Designing a minibinder against a bacterial MerR-type protein

The target, a bacterial HTH MerR-type domain-containing protein or possibly one domain of it: MASPFLTTSDIAKAVGVHVNTVRLYEAWGFLPPVTRAANGYRQFTQRHLHQMRLARLALINPYPGGKRPVLNLVMCGAAGDLGGALENAYRYLAQIRAERAHVETATMLLERWLKGATISTTDQPLTIPRNSLEYTRTHSVVGNATGY

The starting binder, 81 residues long: QIKKKLKKKEKSYDFKYVLIKFIIKFLNNVHKFGKNKKKEELKKKLKKEFFKQLKEFKDEYDEDELDEIFEIFWNIIIEPN

Computed backbone of the complex, before any changes:
């Protein structure tokens, strides 16, 4: 009878990462709790493999506005917290819509620049503030509650 | 060109939007899927709907990638073991 448990190396090979990455994801809370055999070796299951693939998918792809909601979603999946997963999925949905609107605005501004392109191409035509989302929130608090 | 990059970002965001809506659908309906004795038929129907809603992105994401993503969500949310 084959063992139902996977080693750290088995997980790493299946996902295409180094064994240190598997240990790092475990330490970050992206995987369900890992039991240990009597000899101290980690005992991973198919759930750990699925969760490792989810975490890998979430961390490789670029994200609008930062990775926090996606990482929270991954951690909720690891904990079996379906309510938390739902809450973070809705937050991520809102974040995606906000960032898409920013890109849409940038596209419109670029099109107006191109149509008037005989002008001030040397100006700073469109410096979308390069400030991070975290930076923007902090600075808004200083002056008033018009946040983001 | 910058405009081309912005349109690619828009499409990437649209893809993620549809994907997260499906996750929300799975999470809201996990109880219905877990006890259905025709679970495999239901999974097949849901996968077809998943591909249907994501078909406009198939030139940017291959079908094997979409299949893998669906299986990850199904196994984590609907069949957690």
């Amino acid at each position: 009878m084959a063992s139902p448990f996977l080693t750290t190396s088995d997980i790493a090979k299946a996902v295409g990462v180094h064994v240190n990455t598997v240990r790092l994801y475990e330490a970050w809370g992206f995987l369900p709790p890992v039991t240990r055999a009597a000899n101290g070796y980690r005992q991973f299951t198919q759930r750990h493999l699925h969760q490792m693939r989810l975490a890998r998918l979430a961390l490789i792809n670029p994200y609008p506005g930062g990775k926090r909601p996606v990482l929270n979603l991954v951690m909720c999946g690891a904990a079996g917290d379906l309510g938390g997963a739902l809450e973070n999925a809705y937050r991520y949905l809102a974040q995606i819509r906000a960032e898409r609107a920013h890109v849409e605005t940038a596209t419109m501004l670029l099109e107006r620049w191109l149509k008037g392109a005989t002008i001030s191409t040397t100006d700073q035509p469109l410096t979308i503030p390069r400030n991070s989302l975290e930076y923007t929130r902090t600075h808004s608090v200083v002056g008033n509650a018009t946040g983001y | 060109q910058i405009k081309k990059k912005l349109k690619k970002k828009e499409k990437s965001y649209d893809f993620k939007y549809v994907l997260i809506k499906f996750i929300i659908k799975f999470l809201n309906n996990v109880h219905k899927f877990g006890k259905n004795k025709k679970k495999e038929e239901l999974k097949k129907k849901l996968k077809k709907e998943f591909f249907k809603q994501l078909k406009e992105f198939k030139d940017e994401y291959d079908e094997d990638e979409l299949d893998e993503i669906f299986e990850i969500f199904w196994n984590i949310i609907i069949e957690p073991n």

The site is mostly helical. The binder's first helix runs from target Leu82 and Leu86, past Leu93 and Arg100, to Leu110 and Glu111, while its third helix lies against target His50, Leu54 and Leu57. All structures and binding effects here are computed, not measured. Each variant is compared with the parent sequence, meaning the best design so far.

What happens when binder Ile76 is changed to Val? The modelled interface improves greatly, and this variant becomes the parent sequence. In the third helix, valine rests on target His50 and Leu54 just as isoleucine did. Elsewhere, binder Leu27 leaves target Leu82 and binder Phe73 leaves target Leu54. The smaller side chain may let the helix settle better, but the contacts alone do not explain the gain.

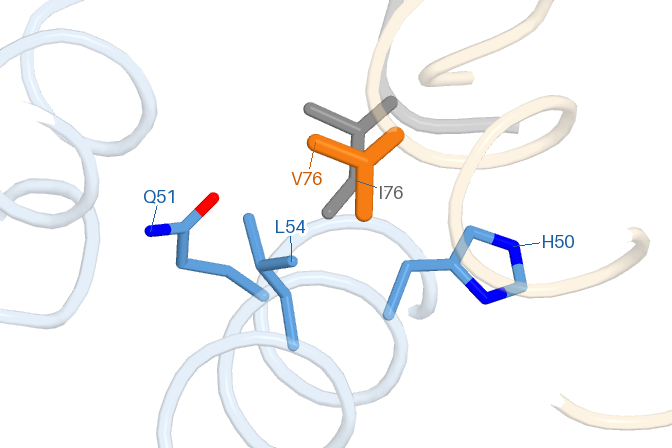
Ile76 to Val beside target His50, Gln51 and Leu54, with the old side chain gray, the new one orange and target residues blue. Throughout, dashed lines are the polar contacts of just the one model drawn; the description keeps to bonds found in a majority of the models.

What does Glu60 to Val do in a binder loop? It is predicted to be very harmful and is dropped. Neither residue touches the target consistently. Despite some new contacts elsewhere, binder Ile2 and Lys3 lose their hold on target Leu110 and Glu111, including a salt bridge. Any link to the loop is presumably indirect.

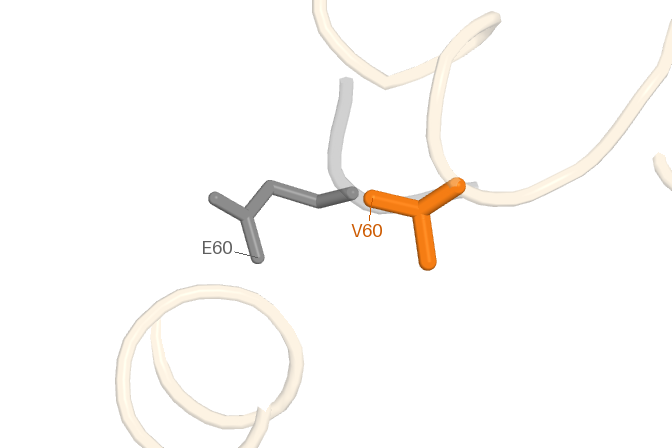
Glu60 to Val, with no target residue near enough to be drawn.

How does the first helix respond to Lys7 to Pro? Predicted affinity is much lower, so lysine stays. Lysine lies against target Thr107, whereas proline makes no lasting contact. The binder shifts, and its Ile2 and Lys3 come away from target Leu110 and Glu111. Proline lacks the backbone hydrogen that helical bonding needs, so it probably distorts this stretch.

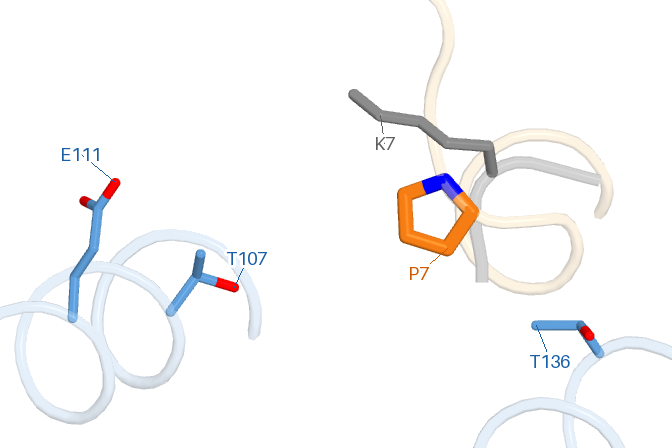
Lys7 to Pro, shown with target Thr107, Glu111 and Thr136.

What about Asn28 to Lys, farther along that helix? The substitution is predicted to be harmless but brings no gain, and it is not kept. Both side chains touch target Leu86, and the added charge finds no partner, which may be why little changes.

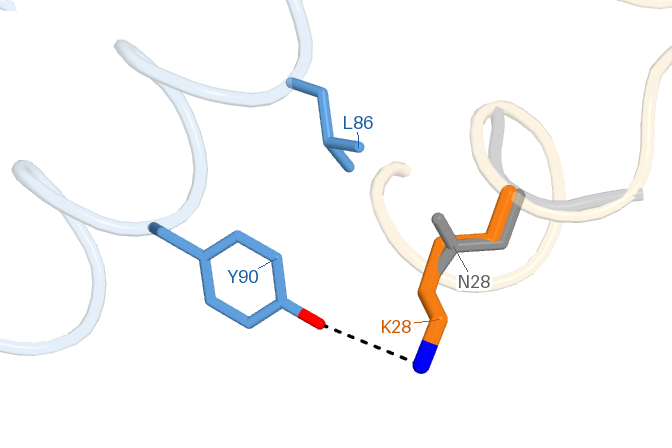
Asn28 to Lys beside target Leu86 and Tyr90.

What follows from Leu27 to Phe next door? This variant is predicted to bind far more weakly and is set aside. Leucine sits on target Ala85 and Leu86. The ring keeps these and also reaches target Leu73 and Leu82, while binder Asn28 loses target Leu86. The rigid ring may be too bulky to seat well, so touching more residues need not mean a better fit.

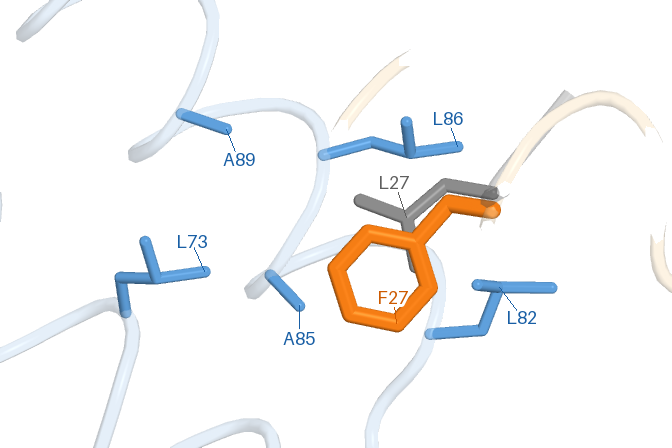
Leu27 to Phe among target Leu73, Leu82, Ala85, Leu86 and Ala89.

How does Ile2 to Asn fare at the start of the first helix? The modelled interface deteriorates sharply, and isoleucine remains. Isoleucine makes a hydrophobic contact with target Leu110, which asparagine only grazes. A polar amide is a poor partner for leucine, and this end of the helix probably loses an anchor.

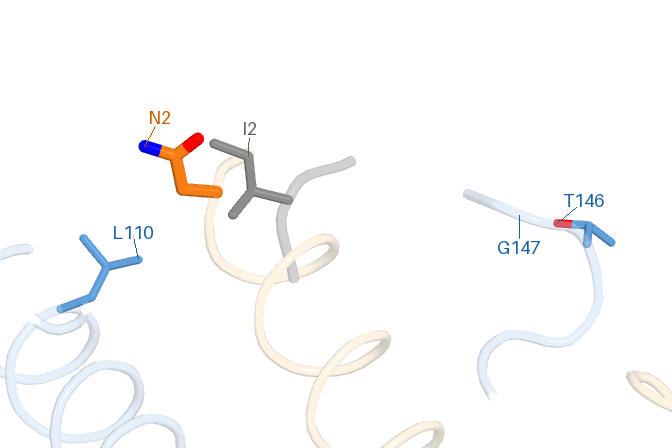
Ile2 to Asn with target Leu110, Thr146 and Gly147.

What is the effect of Glu10 to Pro, within the first helix? It is predicted to impair binding and is discarded. Glutamate lies along target Arg100 and Val103, forms a salt bridge with that arginine and hydrogen-bonds to target Thr107. Proline holds none of these contacts. Binder Lys3 and Leu6 also lose interactions, which suggests a disturbed helix.

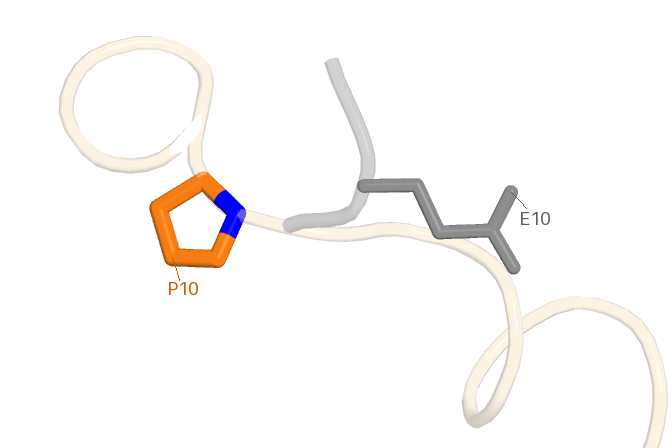
Glu10 to Pro, with the old binder overlaid on the new pose and no target residue within drawing range.

What if the charge is reversed, with Glu10 to Arg? Predicted affinity is about the same, and the parent sequence stands. Arginine still lies against target Arg100, now near a like charge, but forms a salt bridge with target Glu104. Since the target offers both charges here, the new pairing may make up for the old one.

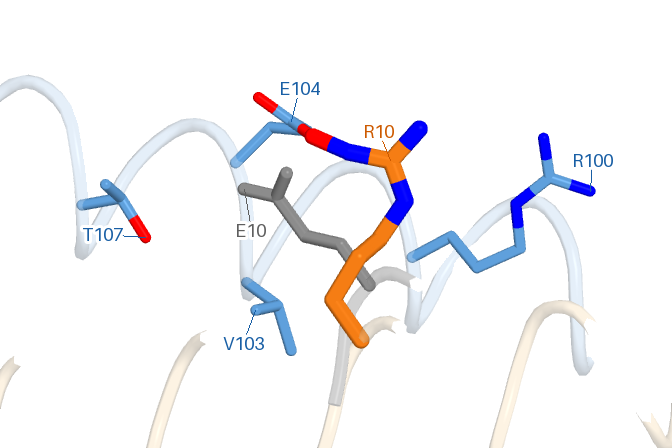
Glu10 to Arg among target Arg100, Val103, Glu104 and Thr107.

And Glu10 to Tyr? The variant is predicted to bind more weakly, so glutamate stays. Tyrosine retains the contacts with target Arg100 and Val103 and the hydrogen bond to target Thr107, and it also touches target Glu104. It cannot form a salt bridge, however, and the extra bulk apparently does not compensate.

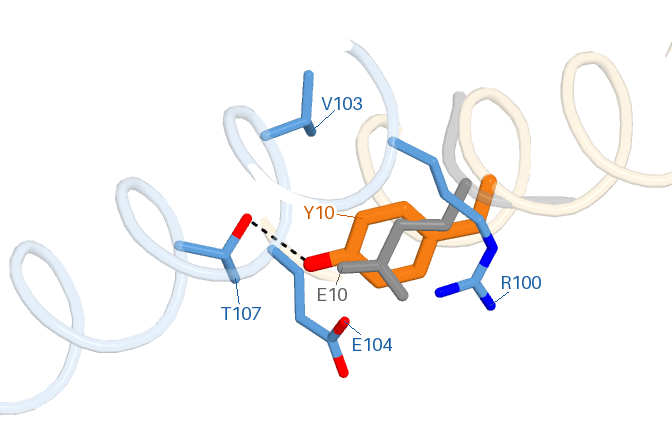
Tyrosine in place of Glu10, with target Arg100, Val103, Glu104 and Thr107.

What comes of Lys16 to Ile, midway along the first helix? It is predicted to be helpful, and the variant becomes the new parent sequence. Lysine touches only target Pro64, whereas isoleucine nestles among target Tyr63, Pro64, Tyr92 and Ile96. Binder Tyr13 also gives up target Val103 for a contact with target Ile96 and a hydrogen bond to target Glu99. This largely nonpolar patch probably suits a branched hydrocarbon better than a charged chain.

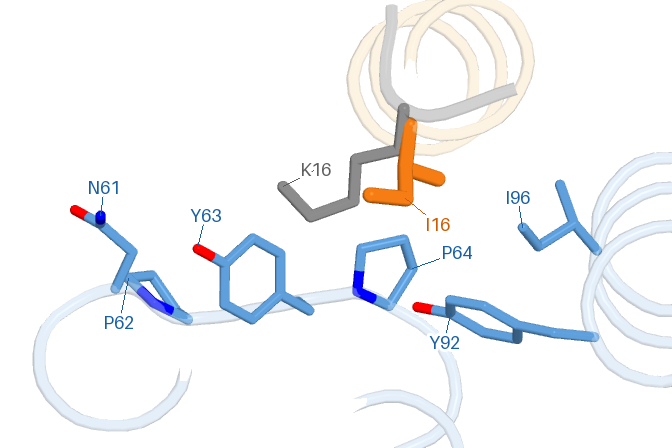
Lys16 to Ile near target Asn61, Pro62, Tyr63, Pro64, Tyr92 and Ile96.

How does binder His31 to Met turn out? Predicted affinity is lower, and histidine is retained. Histidine has no stable target contact, while methionine reaches target Leu82. Far along the chain, though, binder Pro80 loses its backbone hydrogen bond with target Arg47, which may outweigh the new contact.

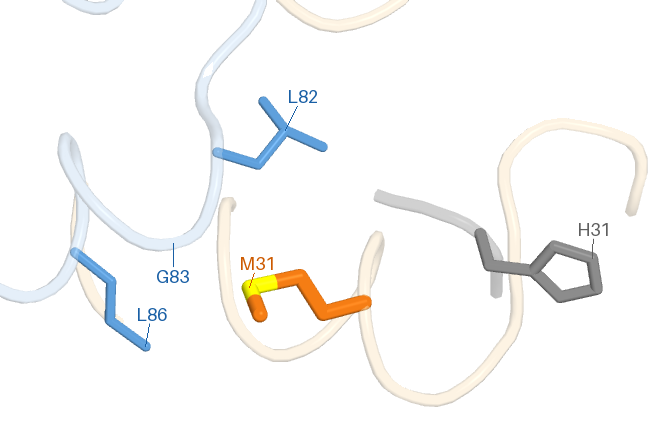
His31 to Met near target Leu82, Gly83 and Leu86, with the old binder overlaid on the new pose.

What does Glu60 to Val do in a parent sequence that now carries Ile16? This time it is predicted to leave binding essentially unchanged, and it is not adopted. The loop position still stays off the target, and no contacts change elsewhere. Ile16 may make the interface more tolerant, although the contacts do not show why the outcomes differ.

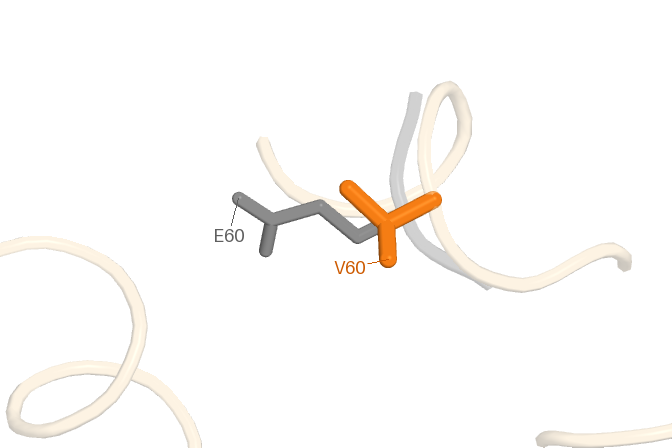
Glu60 to Val in the Ile16 binder, with no target residue close enough to show.

What happens with Lys21 to Glu in the first helix? It is predicted to impair binding severely, so lysine stays. Both residues lie on target Leu93, and the only contact lost is between binder Leu6 and target Thr107. That hardly explains so large an effect. Lysine's longer hydrocarbon stem may cover the leucine better, or the charge reversal may matter.

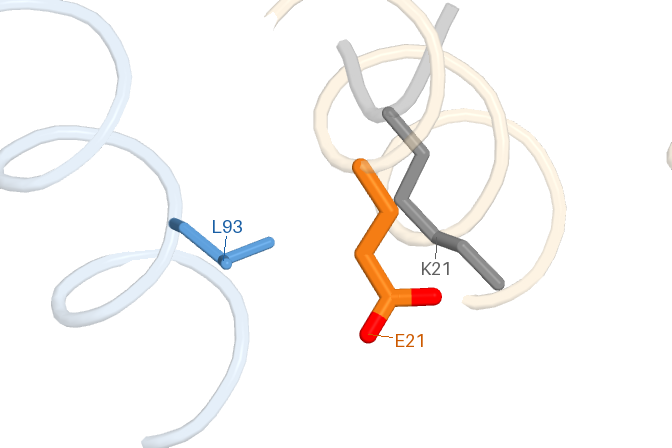
Lys21 to Glu beside target Leu93.

How does binder Asn28 to Met compare with its parent sequence? The modelled interface is no better or worse, and asparagine is kept. Methionine touches target Leu86 as asparagine and lysine do, and binder Lys3 and Val30 gain contacts with target Leu110 and Leu82, respectively. Position 28 seems to accept polar, charged and nonpolar side chains alike.

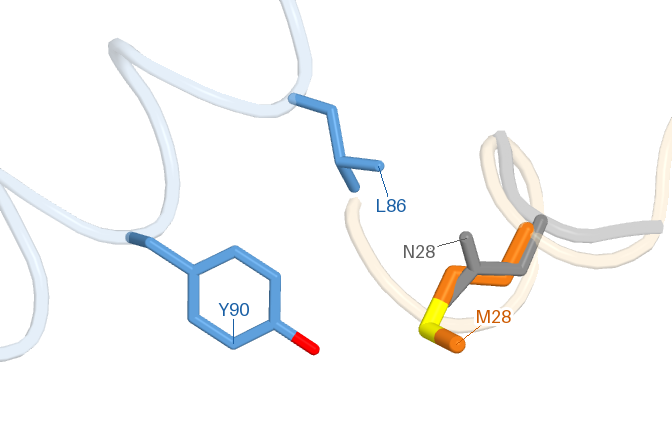
Asn28 to Met beside target Leu86 and Tyr90.

What about Glu10 to Asp, which shortens the side chain by one carbon? Predicted affinity is far lower, and the substitution is dropped. Aspartate keeps the salt bridge with target Arg100 but no longer lies along that residue or target Val103. It also loses the hydrogen bond to target Thr107 and sits near the like charge of target Glu104. Taken together, the variants here suggest a need for both charge and reach, which glutamate and arginine supply.

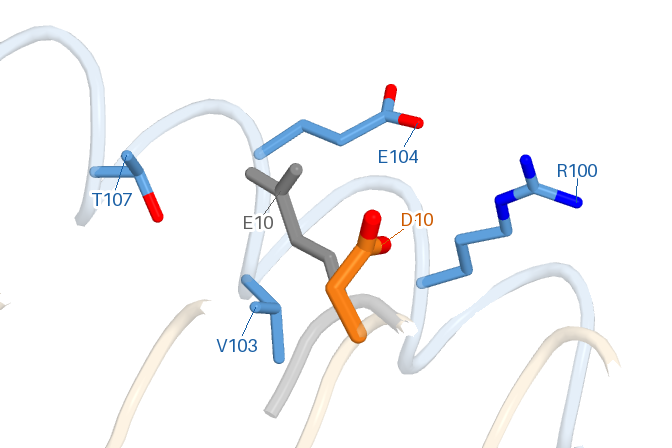
Glu10 to Asp among target Arg100, Val103, Glu104 and Thr107.

What results from binder Ile2 to Val? It is predicted to be harmless, with no advantage to carry forward. Valine preserves the contact with target Leu110 that asparagine nearly loses. Nonpolar character therefore seems to matter more here than exact size.

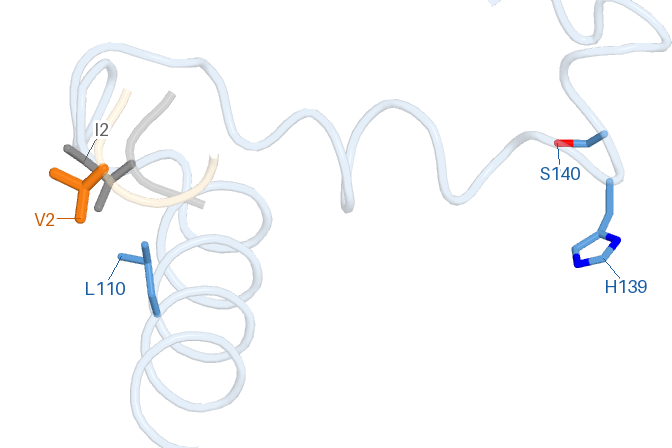
Ile2 to Val with target Leu110, His139 and Ser140.

How does Glu79 to Thr fare in the loop after the third helix? The modelled interface deteriorates, and glutamate remains. Glutamate only brushes target His50, while threonine rests on target Arg47 and His50 and makes a backbone hydrogen bond with that arginine. Meanwhile, binder Ile24 and Asn28 lose target Leu86, and binder Ile72 loses target Leu57. The local gain may come at the expense of hydrophobic packing in both helices.

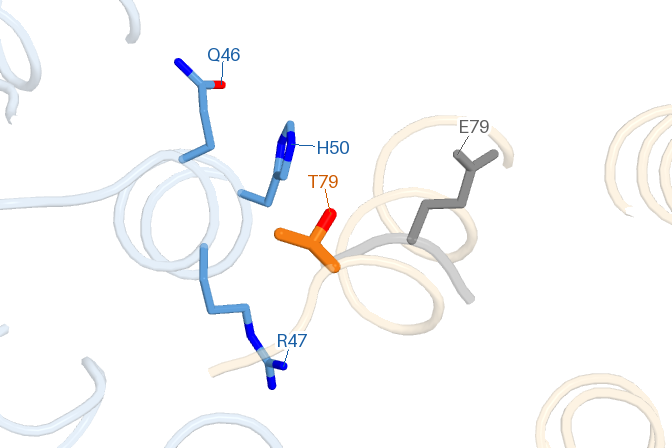
Glu79 to Thr near target Gln46, Arg47 and His50.

The best design carries Ile76 to Val and Lys16 to Ile. Its interface is modelled with confidence, and it is predicted to bind much more tightly than the starting binder.

Its sequence: QIKKKLKKKEKSYDFIYVLIKFIIKFLNNVHKFGKNKKKEELKKKLKKEFFKQLKEFKDEYDEDELDEIFEIFWNVIIEPN

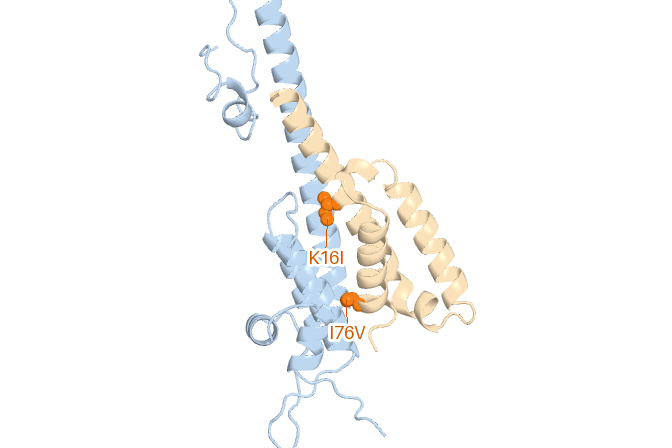
The final complex, with the target pale blue, the binder pale orange and the side chains that differ from the start as orange spheres.

What does this target want from a binder? The predictions favor modestly sized hydrophobic side chains: isoleucine at binder position 16 against target Tyr63, Pro64, Tyr92 and Ile96, valine at 76 against target His50 and Leu54, leucine at 27 against target Ala85 and Leu86, and isoleucine or valine at 2 against target Leu110. Binder Tyr13, Tyr17, Ile20, Ile24, Ile69 and Ile72 supply further packing in the model, though none was varied.

The predictions also favor a long, charged side chain at binder position 10, either glutamate paired with target Arg100 or arginine paired with target Glu104, and lysine over glutamate at 21. Position 28 is permissive. They weigh against proline in the first helix, asparagine at 2, aspartate or tyrosine at 10, and phenylalanine at 27, and give no reason to put valine at 60. Added contacts, as with methionine at 31 or threonine at 79, are not favored when established ones are lost elsewhere.